User: What is the target, and where is the binder meant to sit?

Model: The target is FliS, a flagellar secretion chaperone from Salmonella typhimurium. The site is mostly helical, with a few loop residues, and mixes hydrophobic side chains with polar and charged ones. All structures and binding effects discussed here are computed, not measured.

User: The FliS sequence is: MYTASGIKAYAQVSVESAVMSASPHQLIEMLFDGANSALVRARLFLEQGDVVAKGEALSKAINIIDNGLKAGLDQEKGGEIATNLSELYDYMIRRLLQANLRNDAQAIEEVEGLLSNIAEAWKQISPKASFQESR

The binder is a nanobody, numbered sequentially along its chain, and starts as: EVQLVESGGGLVQPGRSLTLSCAASGFPIVGFDVGWYRQAPGKQRELVAAILIFGIKYADSVKGRFTISRDNAKNSIYLQMNSLRPEDTALYYCAAVSLATGEKYWGQGTQVTVSS

Predicted complex (target, then binder):
Amino acid sequence: MYTASGIKAYAQVSVESAVMSASPHQLIEMLFDGANSALVRARLFLEQGDVVAKGEALSKAINIIDNGLKAGLDQEKGGEIATNLSELYDYMIRRLLQANLRNDAQAIEEVEGLLSNIAEAWKQISPKASFQESR
Amino acid sequence: EVQLVESGGGLVQPGRSLTLSCAASGFPIVGFDVGWYRQAPGKQRELVAAILIFGIKYADSVKGRFTISRDNAKNSIYLQMNSLRPEDTALYYCAAVSLATGEKYWGQGTQVTVSS
Repeated sequence: MYTASGIKAYAQVSVESAVMSASPHQLIEMLFDGANSALVRARLFLEQGDVVAKGEALSKAINIIDNGLKAGLDQEKGGEIATNLSELYDYMIRRLLQANLRNDAQAIEEVEGLLSNIAEAWKQISPKASFQESR
Repeated sequence: EVQLVESGGGLVQPGRSLTLSCAASGFPIVGFDVGWYRQAPGKQRELVAAILIFGIKYADSVKGRFTISRDNAKNSIYLQMNSLRPEDTALYYCAAVSLATGEKYWGQGTQVTVSS
């Protein structure tokens, strides 16, 4: 579904010490958390009328979604799931670009909801199955 | 107005194929989990197939015979039903669940009857 090398390469450009020790599954969780945090800040800046900071926060979220989450998809092994996720990430990016142009807080909230649900589903994919196969 | 409208049902002979379609309007399905359910007379409604974020799920009774698919550009969901059997006779419903809000939408159903 995701390539470990692609995700790790993107995360290392961001340079966090937790990235150096994180599993591939944990790296994806960190990308979801980072993108969602950027969206929360974007919505708060928009409420404050700080259009410049709002745009910077939205650009950060878009970068994480496009260059981390979408680019890290394993199209060869992920099949239809990887294709569906790629289209969902594209939709999210389009919504955020529209939200940035139109200062649309509701569009930001929609993408926060999508990210949160995807992140929750990712957490439910148990690494226990891969670690506990001998049991 | 948010709607799911099923089509493609009908009367078919055992062993034949049928494609169900579900057209969504008033919302983009790309942000939704989607699925097909069915209800035979006198029975409880059961899941037939679903496309989830990290998986595609089929009822055991239809595995290998039915294929769910989606076309986000056409805002549509499909169920290809091959090797139909009399026990597949049911009212088939399309369903979608928002990944942003959890809100659930249902169609009114399309009848599939498999009989000689």

Call the best design so far the template. The first candidate carries F54R in CDR2 and A100M in CDR3. Binder F54 nestles among FliS M1, L85, I118, A121, W122 and I125, while binder A100 touches FliS L114. What happens?

Model: This candidate is predicted to bind far worse, and has no reliable pose from which to read contacts. Placing a charge among hydrophobic residues is a plausible cause, though the two substitutions are not separated.

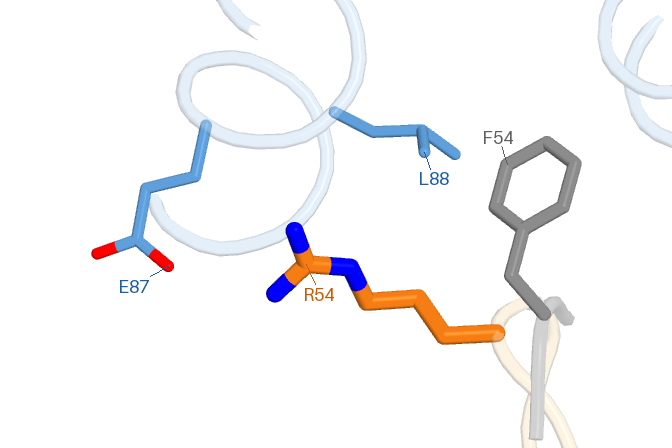
F54R near FliS E87 and L88, with the old binder overlaid on the new pose, the old side chain gray, the new one orange and target residues blue. The close-ups each come from a single predicted structure, whose polar contacts are dashed; a bond that most other predictions lack is treated as absent in the text.

User: What about F54I with P28V, which replaces a CDR1 proline resting on FliS Y91?

Model: The calculation strongly disfavors the pair. V28 still meets Y91, but I54 keeps only FliS A121, and binder V30 loses FliS L88. The shorter, branched isoleucine probably cannot fill the space the ring occupies.

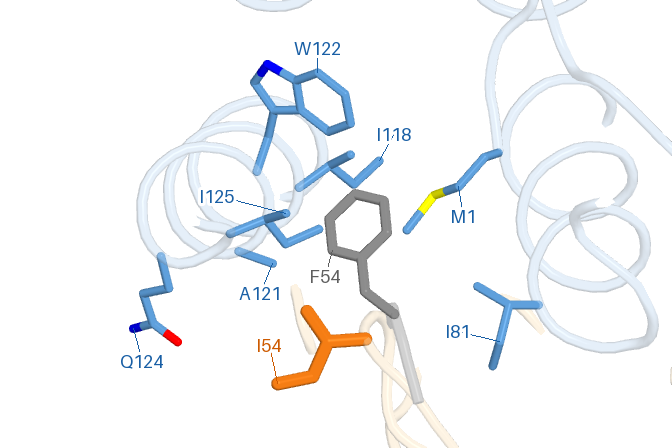
F54I with FliS M1, I118, A121, W122 and I125.

User: And F54Y alone, adding a hydroxyl to the ring in that hydrophobic pocket?

Model: It is predicted to bind more weakly. Y54 retains most contacts but trades packing against FliS I118 for a hydrogen bond to its backbone. In this template, that bond may not repay the cost of taking the hydroxyl out of water.

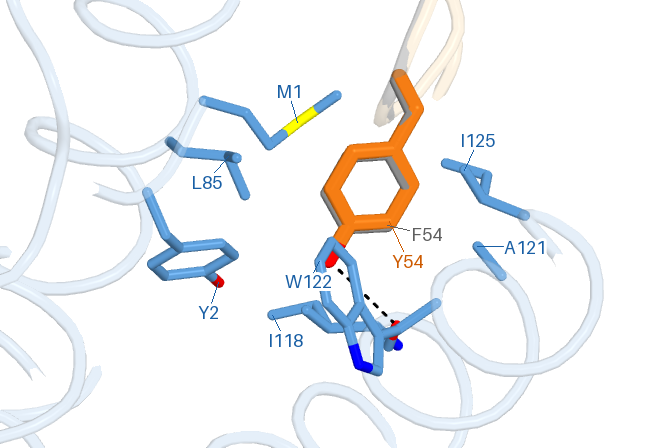
F54Y among FliS L85, I118, A121 and W122.

User: Suppose F54L comes with G31A, at a CDR1 glycine that only grazes FliS L88 and L114?

Model: Predicted binding is about the same, so the template stays. A31 rests against FliS Y91 and L114, while L54 keeps part of the pocket but loses L85 and I118. A gain at one position may offset a loss at the other.

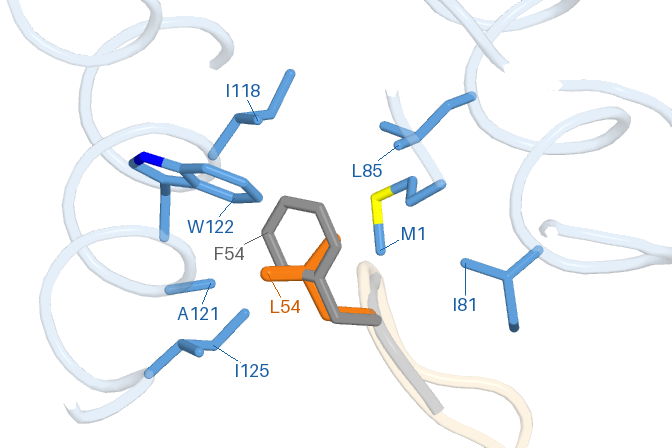
F54L beside FliS M1, L85, I118 and W122.

User: How about F54E with L99F, where the CDR3 leucine lies against FliS N117?

Model: Much weaker binding is predicted, with no dependable placement of the nanobody. Burying a carboxylate in the pocket would probably be costly, although L99F may contribute too.

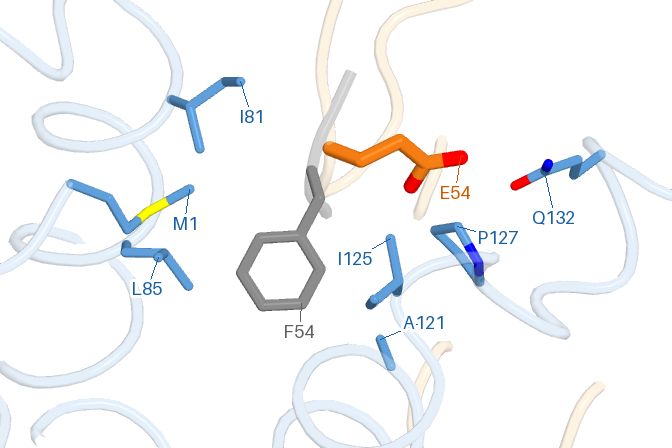
F54E with FliS M1, I81, L85, A121 and I125.

User: What if F54Y is paired with A100Y, replacing the alanine on FliS L114?

Model: That candidate is predicted to bind far worse, and its pose is uncertain. The drop exceeds that of F54Y alone, suggesting that a bulky ring at binder position 100 adds a penalty here.

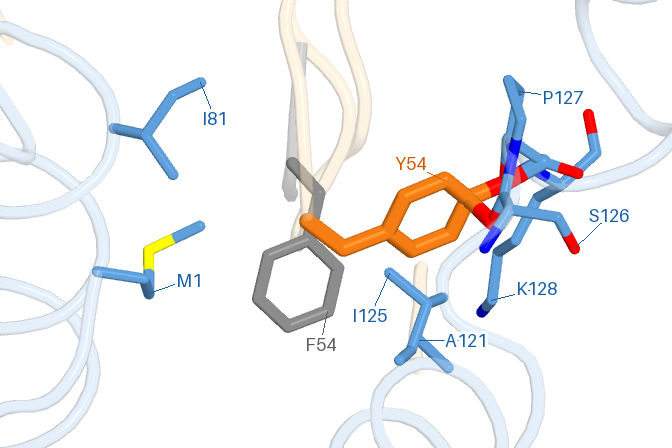
F54Y near FliS M1, I81, A121 and I125.

User: Next is F54W with V30M. The CDR1 valine contacts FliS E87, L88 and Y91.

Model: These are heavily disfavored by the calculation, which yields no trustworthy pose. Both side chains stay hydrophobic but grow, so crowding at either position is possible.

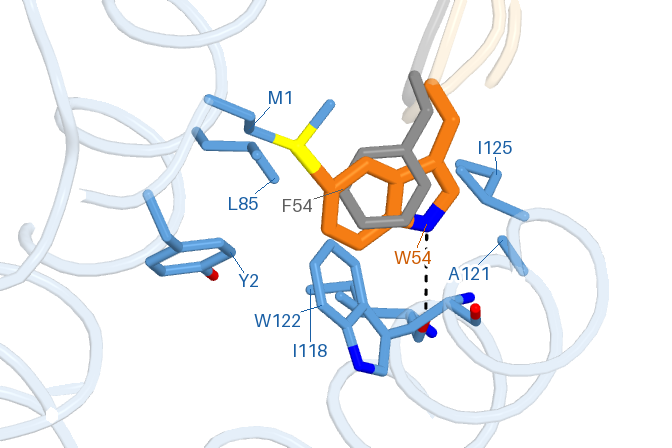
F54W among FliS M1, L85, I118 and W122.

User: What do G31I and F54I do, putting isoleucine in place of both the lightly touching glycine and the pocket ring?

Model: The nanobody is predicted to bind much more weakly. I31 reaches FliS L88, Y91 and L114, but I54 holds only A121 and I125. The added CDR1 contacts apparently cannot make up for a poorly filled pocket.

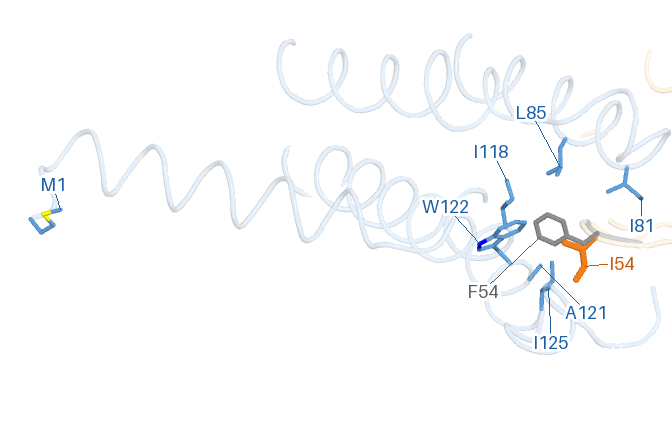
F54I beside FliS L85, I118, A121 and I125.

User: Binder I51 in CDR2 only brushes FliS N84. How does I51S fare?

Model: It is predicted to bind worse. S51 makes similarly faint contact, but binder I53 shifts from FliS I118 and A121 to L85 and L88, and the backbone of binder R70 gains a hydrogen bond to FliS E80. The isoleucine may help set the loop's position.

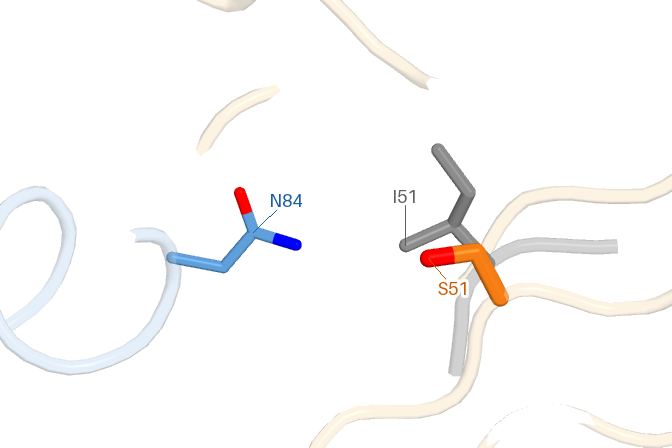
I51S next to FliS N84.

User: And G31P alone, at the glycine skimming FliS L88 and L114?

Model: This candidate is predicted to bind more tightly and becomes the template. P31 presses against FliS Y91 and L114, although binder V30 loses FliS E87. Proline probably helps by adding nonpolar surface, and it may also stiffen the loop.

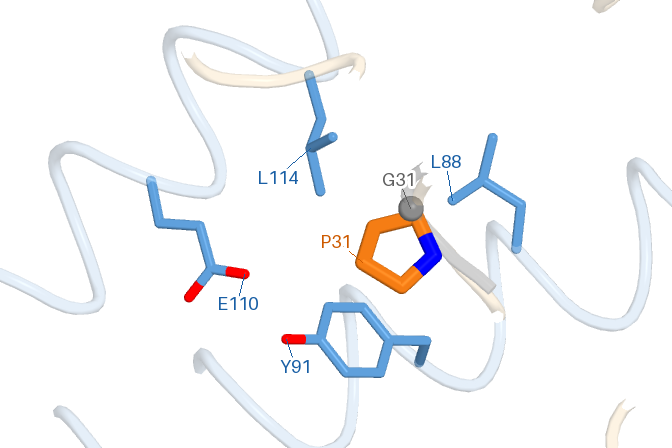
G31P with FliS L88, Y91, E110 and L114.

User: Now take G55Q with L99M. Binder G55 in CDR2 scarcely meets FliS I81, and in this template binder L99 hydrogen-bonds to FliS N117 through its backbone.

Model: The calculation favors the pair, and both are carried forward. M99 lies against FliS L88. Q55 still hardly touches I81, but its neighbor I56 gains contact with FliS E80 and I81. Methionine's flexible reach, a shift in CDR2, or both could account for the gain.

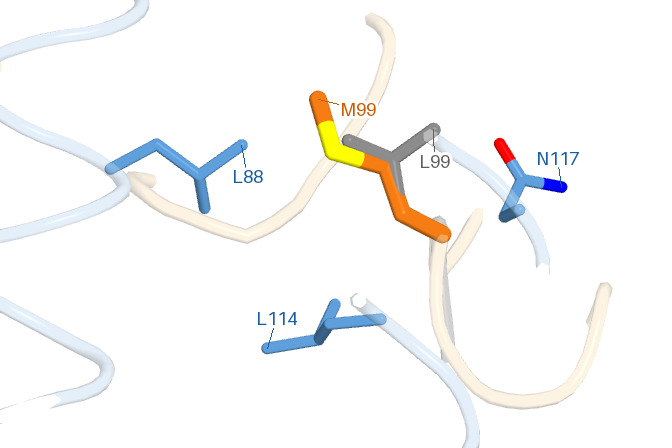
L99M near FliS L88, L114 and N117.

User: What about M99L, replacing that methionine on FliS L88, plus G102K, at a CDR3 glycine with no lasting target contact?

Model: Predicted binding is essentially unchanged, and the template is kept. K102 leans on FliS N117, which also hydrogen-bonds to the backbones of binder L99 and A100. These contacts may balance the lost packing against L88.

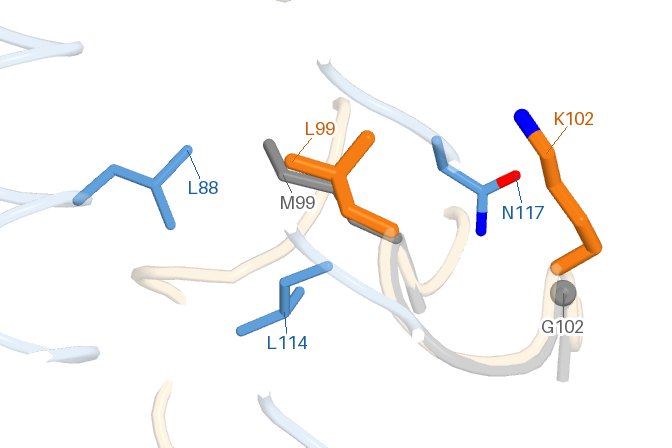
M99L and G102K with FliS L88, L114 and N117.

User: How does A100M do by itself, lengthening the side chain on FliS L114?

Model: Binding is predicted to be worse, even though M100 keeps L114 and adds FliS E110. The contacts do not explain the decline.

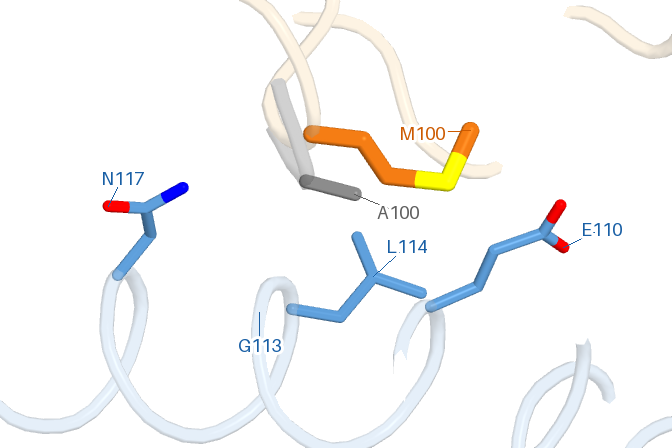
A100M beside FliS E110, G113, L114 and N117.

User: Consider P31V with F54Q, changing the proline on FliS Y91 and L114 along with the pocket ring.

Model: The result is predicted to bind far more weakly. V31 preserves the proline's partners, but Q54 loses FliS L85, I118 and I125. Binder P28 also leaves Y91, while binder V30 and N72 gain packing against FliS E87. A polar amide in the hydrophobic pocket is the likelier cause, though it is not isolated.

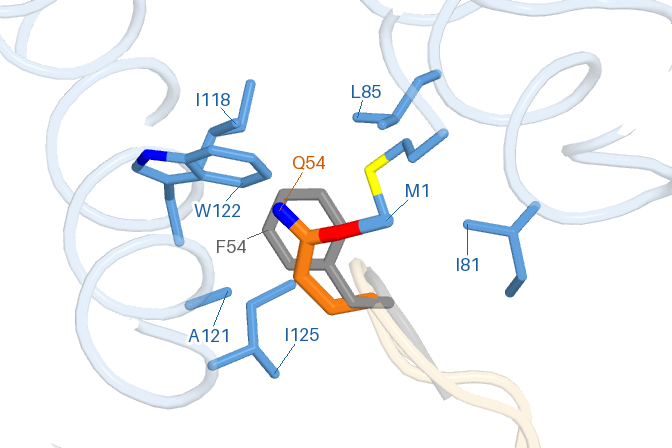
F54Q among FliS M1, L85, I118, W122 and I125.

User: Binder V30 currently sits against FliS L88 and Y91. What does V30K do?

Model: It is strongly disfavored by the calculation. K30 keeps Y91, loses L88 and brings its positive charge close to FliS R94. Repulsion and lost hydrophobic packing probably both contribute.

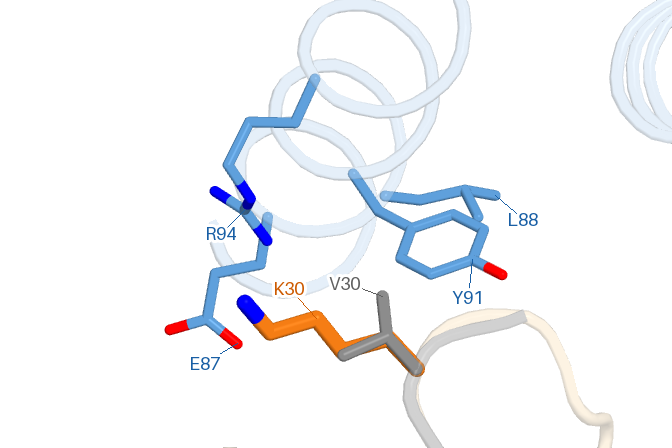
V30K with FliS E87, L88, Y91 and R94.

User: And I53V with G102K? Binder I53 now touches FliS N117 and I118, while binder G102 has no consistent partner.

Model: This candidate is predicted to bind slightly better and becomes the template. V53 retains I118, while K102 rests on N117 and the backbone of binder A100 gains a hydrogen bond to it. The smaller valine may leave CDR3 more room around N117, but neither substitution can be credited alone.

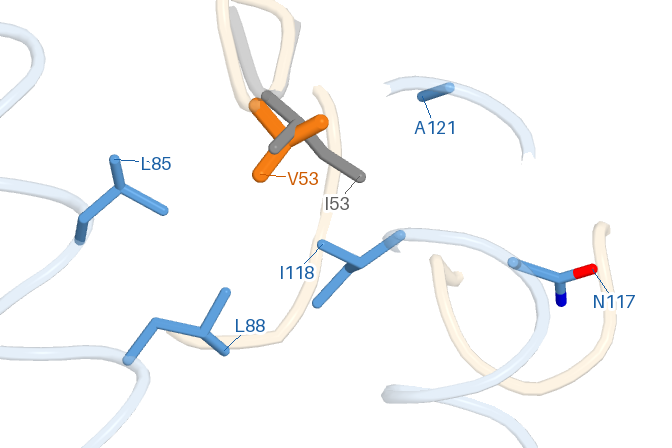
I53V near FliS L85, L88, N117, I118 and A121.

User: What of I51L with F54D? Binder I51 still just brushes FliS N84, and the pocket around binder F54 now includes FliS F32.

Model: Far worse binding is predicted. D54 contacts only FliS A121, and L51 stays marginal. Binder V53 moves from I118 to L85 on FliS, binder I56 loses FliS I81, and binder M99 swaps a backbone hydrogen bond to FliS N117 for packing. A short, charged aspartate probably suits the pocket poorly, though I51L may share the blame.

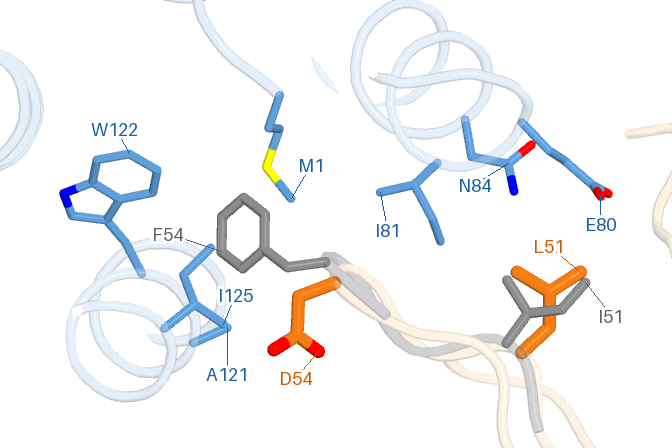
F54D and I51L with FliS E80, I81, N84, A121 and W122.

User: How about F54Y with A100Q? The alanine touches FliS L114, and its backbone bonds to FliS N117.

Model: The calculation finds little difference, so the template stands. Y54 keeps the pocket contacts except FliS F32, this time both packing against I118 and bonding to its backbone. Q100 spans FliS E110, G113 and L114. Binder K102 switches to a hydrogen bond with N117, and binder K57 comes near the like-charged FliS R135. Tyrosine may fit better in this setting, or glutamine may offset its cost.

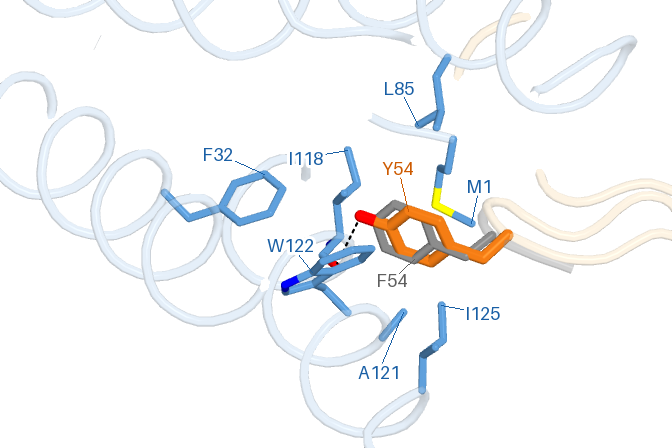
F54Y among FliS F32, L85, I118 and W122.

User: And P28Y with M99F? Binder P28 now only grazes FliS Y91, while binder M99 meets FliS L88 and makes a backbone hydrogen bond to FliS N117.

Model: The pair is predicted to bind much worse. Y28 finds no stable contact, whereas F99 keeps the methionine's interactions and adds FliS L114 and I118. Contacts alone do not account for so large a drop; an altered CDR1 shape or strain around the new CDR3 ring might.

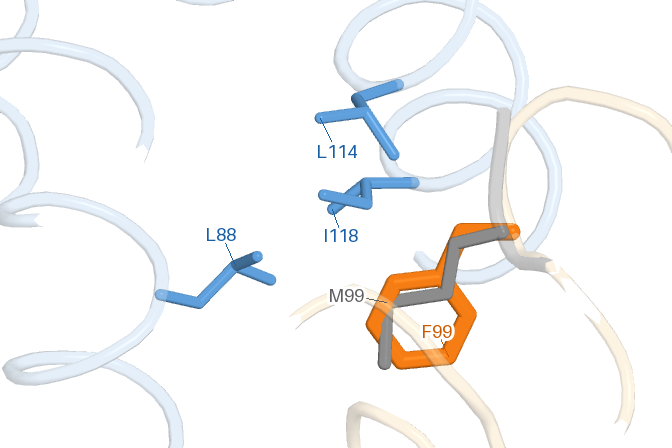
M99F beside FliS L88, L114 and I118.

User: Which design ranks best overall?

Model: The template carrying G31P, I53V, G55Q, L99M and G102K. It is predicted to bind far better than the start, with a confidently modelled interface. Its sequence is: EVQLVESGGGLVQPGRSLTLSCAASGFPIVPFDVGWYRQAPGKQRELVAAILVFQIKYADSVKGRFTISRDNAKNSIYLQMNSLRPEDTALYYCAAVSMATKEKYWGQGTQVTVSS

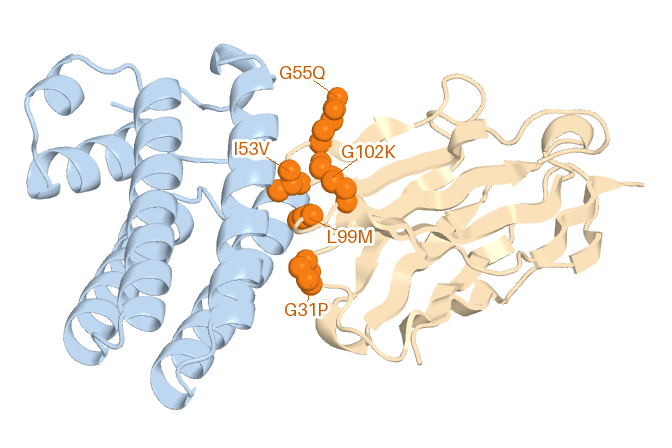
The whole final complex, with FliS pale blue, the nanobody pale orange and side chains that differ from the start as orange spheres.

User: So what does this target want from a binder?

Model: The predictions favor phenylalanine at binder position 54, filling the FliS pocket of M1, F32, L85, I118, A121, W122 and I125. Leucine and tyrosine break even only alongside another substitution. In CDR1 they favor compact nonpolar residues, V30 and P31, over FliS L88, Y91 and L114. In CDR3, a flexible M99 reaches FliS L88, a small A100 meets FliS L114, and their backbones join binder K102 around FliS N117.

Supporting contacts come from binder V53 on FliS I118, binder I56 on FliS E80 and I81, and the nanobody's framework, where R70 touches FliS N84 and N72 hydrogen-bonds to FliS E87.

The predictions disfavor every candidate with a charged residue, glutamine, isoleucine or tryptophan at binder position 54, though each carries a second substitution. They also argue against lysine at 30 near FliS R94, serine at 51, and methionine or tyrosine at 100. Overall, they favor a snug hydrophobic fit, and extra contacts from a larger side chain do not by themselves improve predicted binding.